Side-chain changes in a minibinder against a VapC9 PIN-like protein

The target, a VapC9 PIN-like domain-containing protein from Nitrososphaerota: MKVLFDASFLMLSAELGKDLISLAEDAIGEKIEPYILCDSIEELKAISKHRGKRASLAKVALKLAEKMTLIKLDLEEALEVDEKLLRASRMHGLILATIDSKLMKKARETGIPVLSVGRGLKIRLEGIIP

The starting binder, 72 residues long: SDIRLRTRFVRSLARYFSSSPRKARLIEEMRSLVRRIRRALADGDGEAARRLLRRLREVYERFLEAVDESDQ

Co-folded model of the target and the binder:
């Protein structure tokens, strides 16, 4: 199962000190092939340059991302990271993994399948799964 | 289980963060704590497991502090 992770998902994993990809694999009963955008790596790098706990969590998240397949989205238009995530998910047939409610809403509206983590670490998989 | 997710996470830290002696010691302490929690759960000792889990969280906070300081 091919899944595109955003920065928010990795930051939650780092915050909790738990392997949330493994949690998702347990819940869906399949192995995950993890993907991440270069833009999401840049978001994490920007956070990591500050001081404090959030910056340390971003450094942990960056290390978790090292095993992921990078996607570089070369588009002529300037797009926000959220729109790039939606475009990359559509182009590559990926499930979008995020905890950002605004991004989840956009994914639902455009027919992109979403993997999310709710209260109590409940994994939710929404949409038509390829 | 929750302890399986924490065990896998600590293994990831050990794989990717062994560059400094302080971080390495904290990671090894976390590895020891997850083993002790698994033992306590297998023995049915929920009170010991809860104490060790609180200690694991404390050591992880120190690890995050070490990560922050190492970029100084």
């Amino acid at each position: 199962m091919k899944v595109l992770f955003d920065a928010s998902f990795l930051m939650l994993s780092a915050e909790l000190g738990k392997d949330l990809i493994s949690l998702a694999e347990d819940a869906i009963g399949e192995k995950i092939e993890p993907y991440i955008l270069c833009d999401s790596i840049e978001e994490l790098k920007a956070i990591s340059k500050h001081r404090g706990k959030r910056a340390s969590l971003a450094k942990v998240a960056l290390k978790l991302a090292e095993k992921m397949t990078l996607i570089k989205l070369d588009l002529e238009e300037a797009l926000e990271v959220d729109e790039k995530l939606l475009r990359a998910s559509r182009m590559h047939g990926l499930i979008l993994a995020t905890i950002d409610s605004k991004l989840m809403k956009k994914a639902r509206e455009t027919g992109i399948p979403v993997l999310s983590v709710g209260r109590g670490l409940k994994i939710r998989l929404e949409g038509i799964i390829p | 289980s929750d302890i399986r997710l924490r065990t896998r996470f600590v293994r990831s830290l050990a794989r990717y963060f062994s560059s400094s002696p302080r971080k390495a010691r904290l990671i090894e302490e976390m590895r020891s704590l997850v083993r002790r929690i698994r033992r306590a759960l297998a023995d049915g000792d929920g009170e010991a497991a809860r104490r060790l889990l609180r200690r694991l969280r404390e050591v992880y906070e120190r690890f995050l502090e070490a990560v922050d300081e190492s970029d100084q």

The site has two neighboring parts. Target Ala14 to Asp26 includes an exposed loop, Gly17–Lys18–Asp19. Target Arg51 to Lys67 presents hydrophobic Leu57, Val60 and Leu64 among basic side chains. The binder meets this surface with helices 1 and 3.

All structures and binding outcomes here are computed, and none is measured. Substitutions are always in the binder, and the residues they contact are the target's. Each variant is built on and compared with the baseline, the best design so far.

1. Leu5→His/Leu64→Val. Leu5, in helix 1, lies against target Lys18, Ser22 and Leu23; binder Leu64, in helix 3, against Lys53, Ser56 and Leu57. This variant is predicted to bind far less tightly than the start. His5 hydrogen-bonds to Ser22 and Asp26, while Val64 packs against Leu57 alone. The new polar contacts may not repay the lost packing.

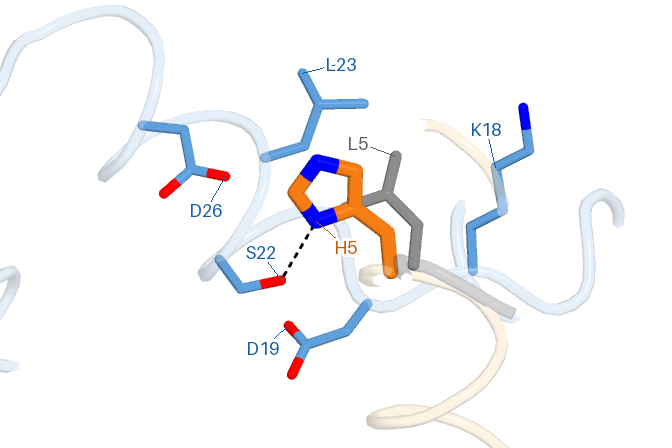
Leu5→His near target Lys18, Ser22, Leu23 and Asp26, with the old side chain gray, the new one orange and target residues blue. Throughout, dashed lines are the polar contacts of just the one model drawn; a bond that most other predictions lack is treated as absent in the text.

2. Phe9→Asp/Glu61→Gln/Leu64→Asn. Phe9 spans target Ala14, Gly17, Lys18, Val60 and Leu64, while Glu61 pairs with Lys53 next to binder Leu64. Modelled binding is judged far worse. No reliable pose emerges, plausibly because two hydrophobic anchors turn polar together.

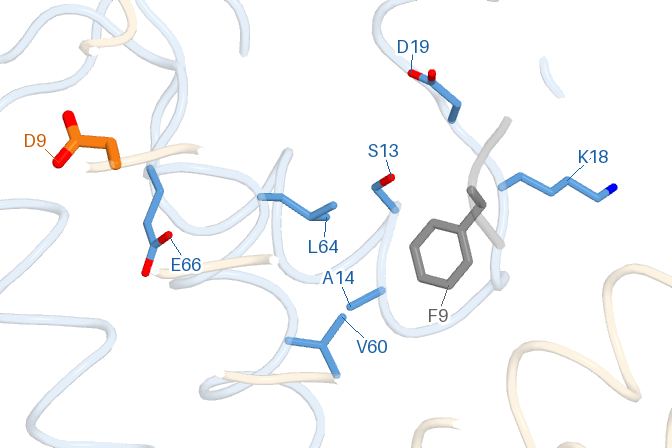
Phe9→Asp laid onto the earlier pose, near target Ala14, Lys18, Val60 and Leu64.

3. Arg8→Asn/Leu64→Glu. Arg8 rests on target Asp19, and binder Leu64 covers the Leu57 patch. The binder ends up far weaker in prediction, with no dependable placement. Burying a carboxylate at position 64 is a likely cost.

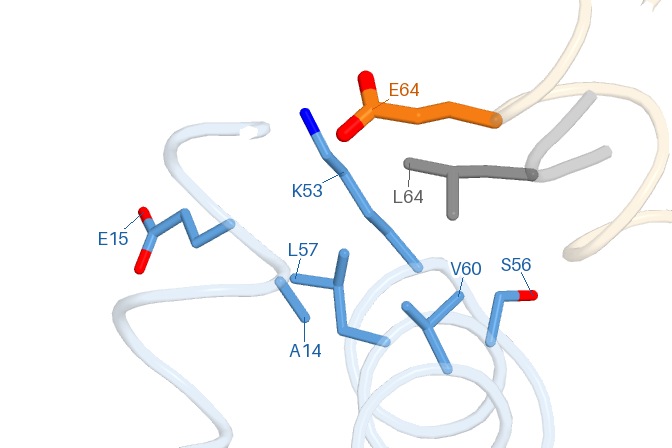
Leu64→Glu near target Lys53, Ser56, Leu57 and Val60.

4. Asp2→His/Leu5→Ala/Arg8→Lys. Along helix 1, Asp2 forms a salt bridge with target Lys18, Leu5 covers Ser22 and Leu23, and Arg8 meets Asp19. Predicted binding is tighter, and all three substitutions enter the baseline. His2 hydrogen-bonds to Lys18 and reaches Leu23 and Leu121, Ala5 keeps the backbone bond to Asp19, and Ser1 gains one to Asp26. A smaller residue 5 may let this end of the helix settle against the target.

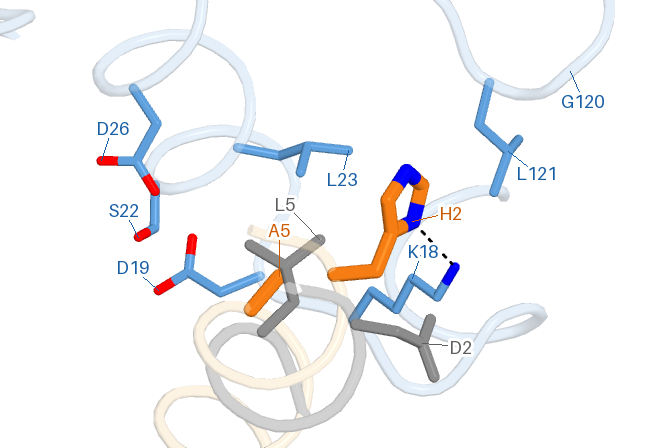
Leu5→Ala and Asp2→His near target Lys18, Asp19, Leu23 and Leu121.

5. Phe9→Leu/Leu13→Val/Val67→Phe. Phe9 bridges both parts of the site, Leu13 grazes target Val60, and Val67 meets Ser56 and Lys59. The computed result is far worse. Leu9 misses Ala14 and Val60, and although Phe67 keeps its partners, neighboring Asp68 loses its salt bridge to Arg51. Lost reach at 9 and extra bulk at 67 could both contribute.

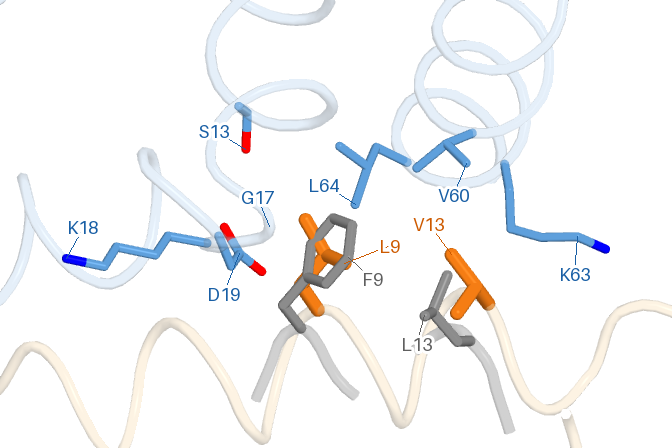
Phe9→Leu and Leu13→Val near target Gly17, Lys18, Val60 and Leu64.

6. Ser1→Thr/Tyr60→Val. Ser1 bonds to target Asp26; Tyr60, in helix 3, leans on Ala14 and hydrogen-bonds to its backbone. The binder ends up with far worse predicted binding. Thr1 keeps its bond but Val60 has no lasting contact, making the short, branched valine the likelier cause.

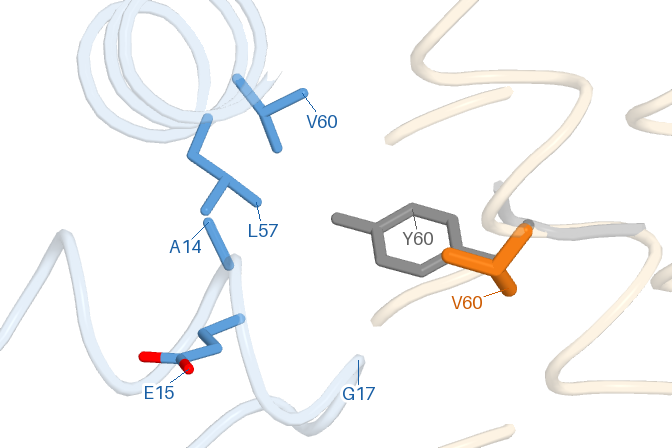
Tyr60→Val near target Ala14, Glu15 and Gly17.

7. Phe9→Gln/Leu64→Ala. The original side chains cover the hydrophobic surface around target Val60 and Leu57, respectively. This variant is expected to bind far less tightly. Its pose is unresolved, which suggests that losing nonpolar bulk is costly even without adding charge.

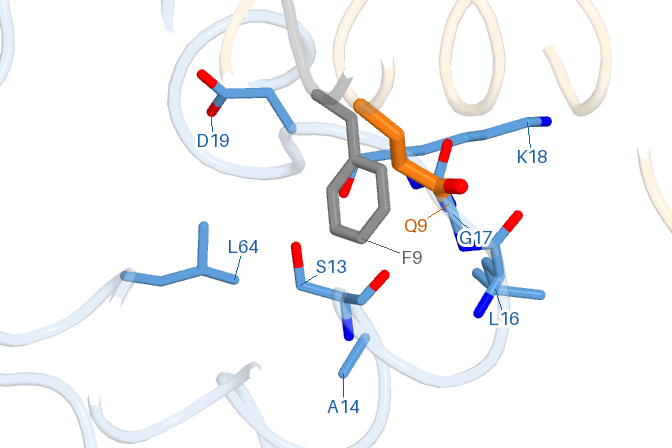
Phe9→Gln laid onto the earlier pose, near target Ala14, Gly17, Lys18 and Leu64.

8. Arg4→Tyr/Phe63→Tyr/Val67→Leu. Arg4 pairs with target Asp26, Phe63 skims Val60, and Val67 sits on Ser56 and Lys59. Modelled binding is judged much worse. Tyr4 only brushes Asp26, Ser1 loses its bond there, and Leu67 leaves Ser56. The missing salt bridge may loosen the start of helix 1, though its effect is not isolated.

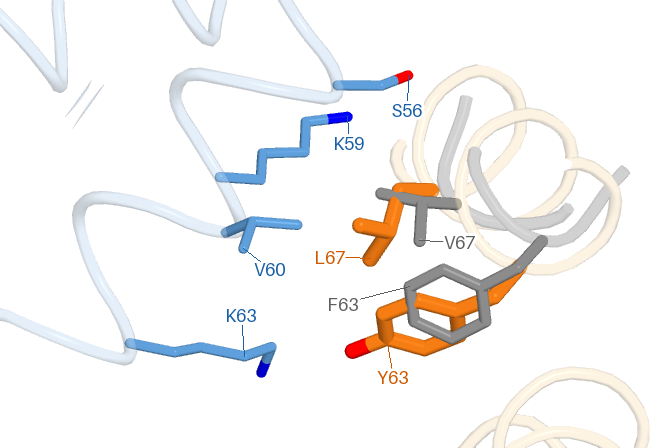
Val67→Leu and Phe63→Tyr near target Ser56, Lys59 and Val60.

9. Phe17→Val/Asp68→Thr. Phe17, in a loop, touches target Val60 and Lys63; Asp68, in helix 3, pairs with Arg51 and hydrogen-bonds to Gly52 and Ser56. The binder comes out worse in prediction. Val17 falls out of contact and Thr68 bonds only to Ser56, so lost aromatic packing and lost charge pairing are both plausible causes.

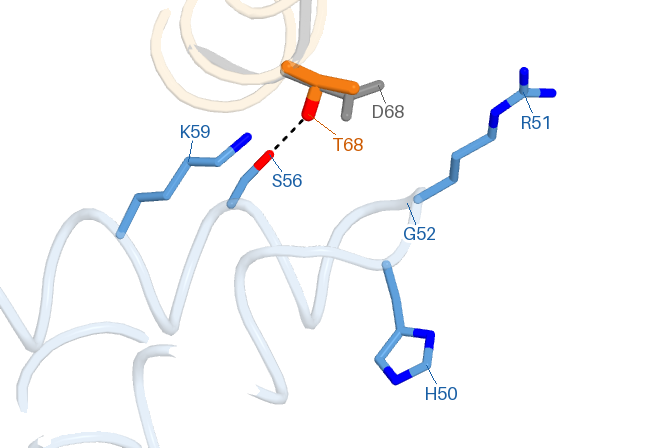
Asp68→Thr near target Arg51, Gly52 and Ser56.

10. Lys8→Arg/Leu13→Glu/Tyr60→Met. Lys8 meets target Asp19, Leu13 borders Val60, and Tyr60 holds Ala14. This variant is predicted to bind far less tightly, and it cannot be placed with confidence. Arginine at 8 was already present at the start, so suspicion falls on a charge beside hydrophobic Val60, perhaps compounded by losing the tyrosine.

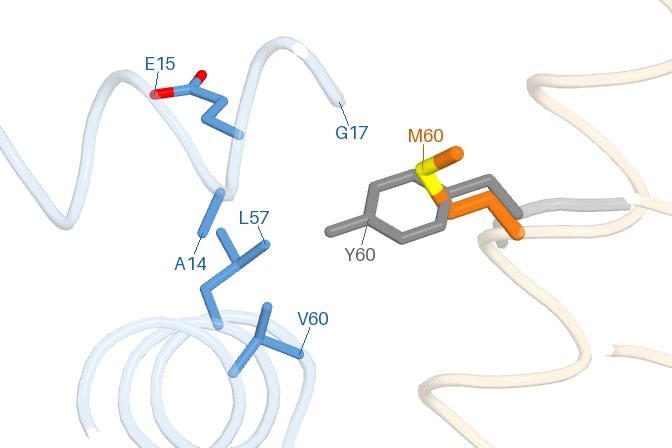
Tyr60→Met laid onto the earlier pose, near target Ala14, Gly17 and Leu57.

11. His2→Asp/Ala5→Glu/Glu61→Ala. His2 and Ala5 share target Leu23, His2 also reaches Leu121, and Glu61 pairs with Lys53. Computed binding is worse than the baseline's. Asp2 regains the Lys18 salt bridge but gives up histidine's packing, Glu5 sits close to Asp26, and Ala61 loses contact. Reduced packing and repulsion between the acids probably contribute.

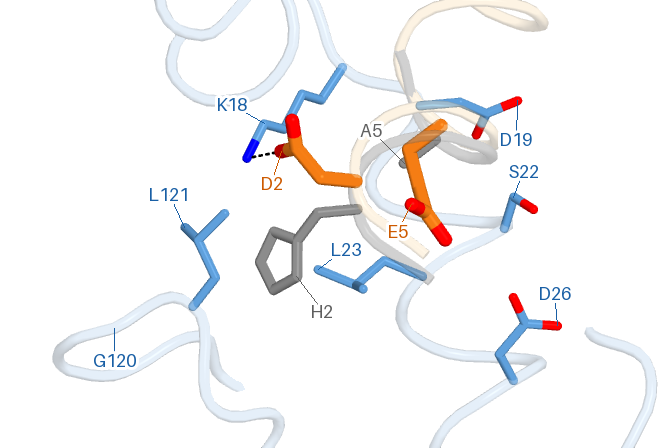
Ala5→Glu and His2→Asp near target Lys18, Leu23, Asp26 and Leu121.

12. Ser12→Val/Leu56→Phe. Ser12, in helix 1, hardly reaches target Leu64, and Leu56, in helix 3, has no regular partner. The binder ends up binding better in prediction, and both substitutions are carried forward. Val12 packs against target Lys63 and Leu64, Leu13 settles onto Val60, and Phe56 just grazes Gly17. Valine appears to extend the hydrophobic patch around Phe9.

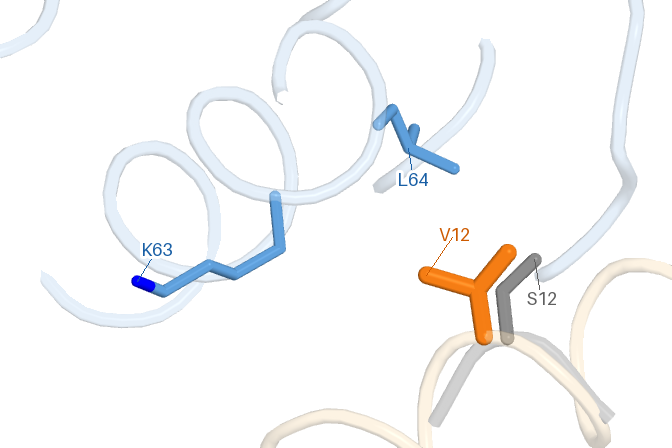
Ser12→Val near target Lys63 and Leu64.

13. Ser1→Glu/Arg6→Lys. Ser1 bonds to target Asp26, and Arg6 to the backbones of Leu16 and Gly17. This variant is expected to bind less tightly. Glu1 loses its bond and brings an acid toward Asp26, while Lys6 bonds only to Leu16. Arginine's forked tip probably suits two backbone acceptors better than a single amine does.

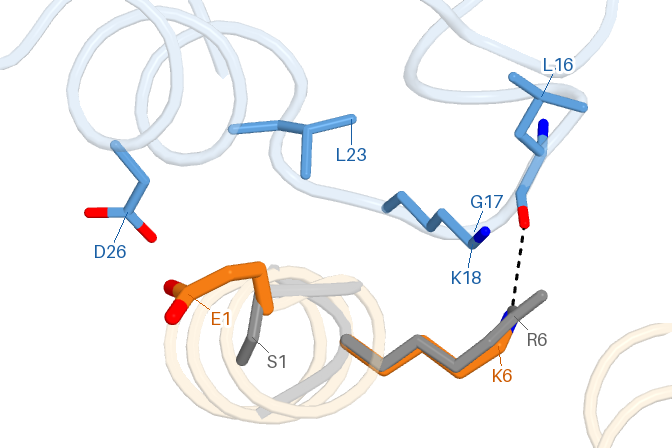
Arg6→Lys and Ser1→Glu near target Leu16, Gly17 and Asp26.

14. Phe56→Leu/Gln72→Arg. Phe56 lightly touches target Gly17, and terminal Gln72 rests on Arg51. Predicted binding is judged about equivalent, so the baseline stays. Leu56 loses contact, and Arg72 puts a like charge near Arg51. Tolerance of the reversal at 56 hints that Val12 supplies most of the gain in variant 12.

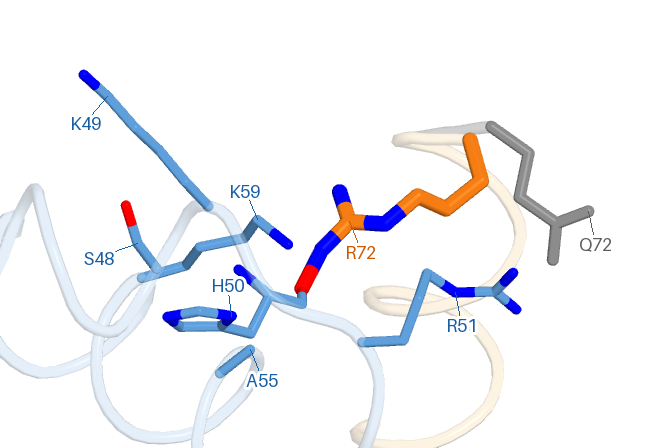
Gln72→Arg near target His50, Arg51 and Lys59.

15. Val12→Ile/Glu61→Arg. Val12 contacts target Lys63 and Leu64, and Glu61 pairs with Lys53. The modelled binder does about as well as before, and neither substitution is kept. Ile12 still covers target Leu64, while Arg61 finds no steady partner. The Lys53 salt bridge therefore looks dispensable.

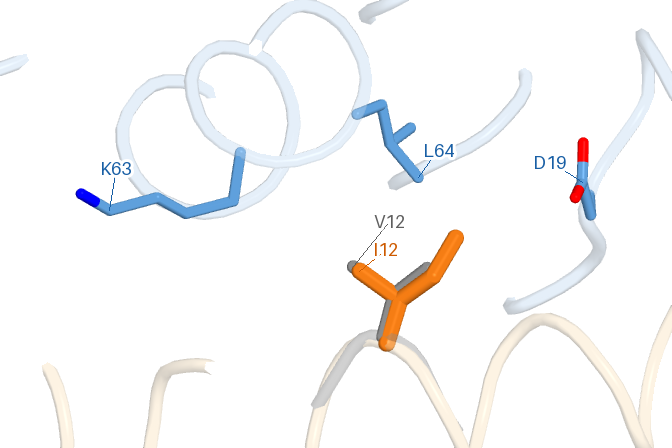
Val12→Ile near target Asp19, Lys63 and Leu64.

16. Lys8→Tyr/Phe9→Thr. Lys8 lies on target Asp19, and Phe9 stretches from that loop to Ala14, Val60 and Leu64. Predicted binding is weaker. Thr9 keeps only loop contacts, including a hydrogen bond to the Asp19 backbone, and Tyr8 adds Lys67. These gains may partly offset losing the phenyl ring.

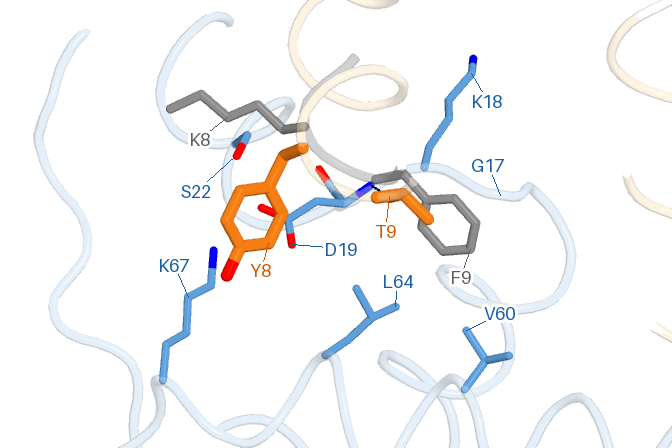
Phe9→Thr and Lys8→Tyr near target Asp19, Val60, Leu64 and Lys67.

17. Leu41→Glu/Tyr60→Leu. Leu41, in helix 2, is off the interface; Tyr60 bonds to target Ala14 and covers Gly17. Computed binding is roughly equivalent, leaving the baseline unchanged. Glu41 stays out of contact and Leu60 only skims Ala14 through Gly17. The tyrosine's hydrogen bond seems optional here, and the contacts do not fully explain why the earlier valine variant fares so differently.

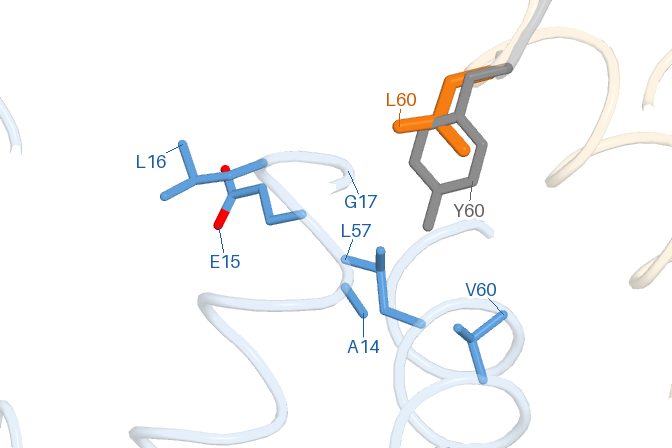
Tyr60→Leu near target Ala14, Glu15, Leu16 and Gly17.

18. Arg6→Val/Phe63→Ile/Gln72→Asp. Arg6 bonds to target Leu16 and Gly17, Phe63 brushes Val60, and Gln72 meets Arg51. The binder ends up worse in prediction. Val6 retains only packing against Lys18, and the other two lose contact. As in variant 13, losing arginine's bonds to the backbone is a likely contributor.

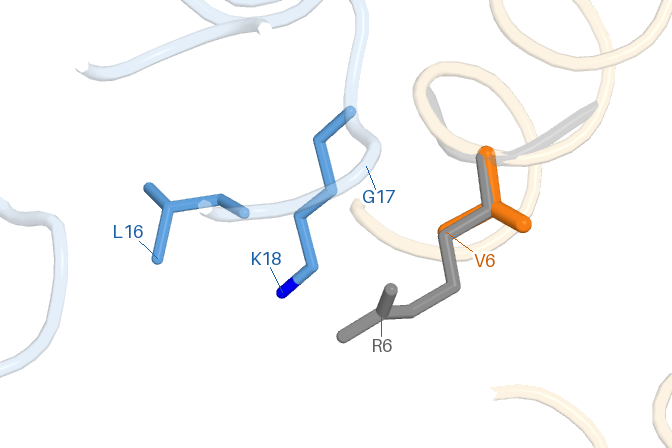
Arg6→Val near target Leu16, Gly17 and Lys18.

The best design is variant 12, which carries Asp2→His/Leu5→Ala/Arg8→Lys/Ser12→Val/Leu56→Phe. It is predicted to bind better than the start, with a confidently modelled interface.

Its sequence: SHIRARTKFVRVLARYFSSSPRKARLIEEMRSLVRRIRRALADGDGEAARRLLRRFREVYERFLEAVDESDQ

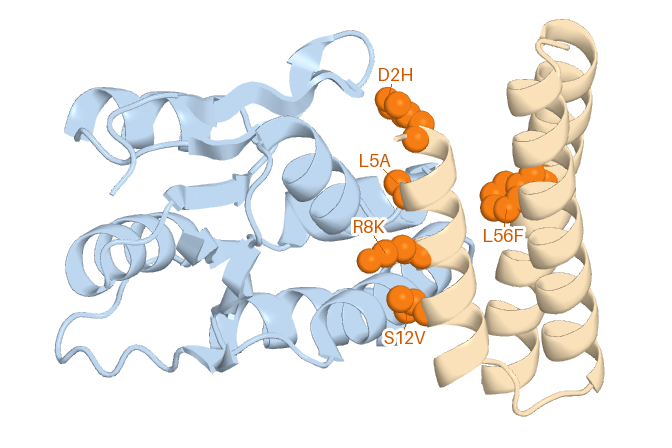
The final complex, with the target pale blue, the binder pale orange and side chains that differ from the start as orange spheres.

For this target, the predictions favor a hydrophobic center on the binder: phenylalanine at 9 to span both parts of the site, leucine at 64 against target Leu57, and valine or isoleucine at 12, supported by Leu13 and Phe17. Around it they favor His2 with a small Ala5, Arg6 for the target's exposed backbone, and complementary charges, with Arg4 facing Asp26 and Asp68 facing Arg51. Position 60 accepts tyrosine or leucine, and 56, 61 and 72 look more permissive.

They disfavor smaller or polar residues at binder positions 9 and 64, valine at 60, acids at 1, 5 and 13, and possibly extra bulk at 67. Every variant combines substitutions, so each single-position preference remains an inference.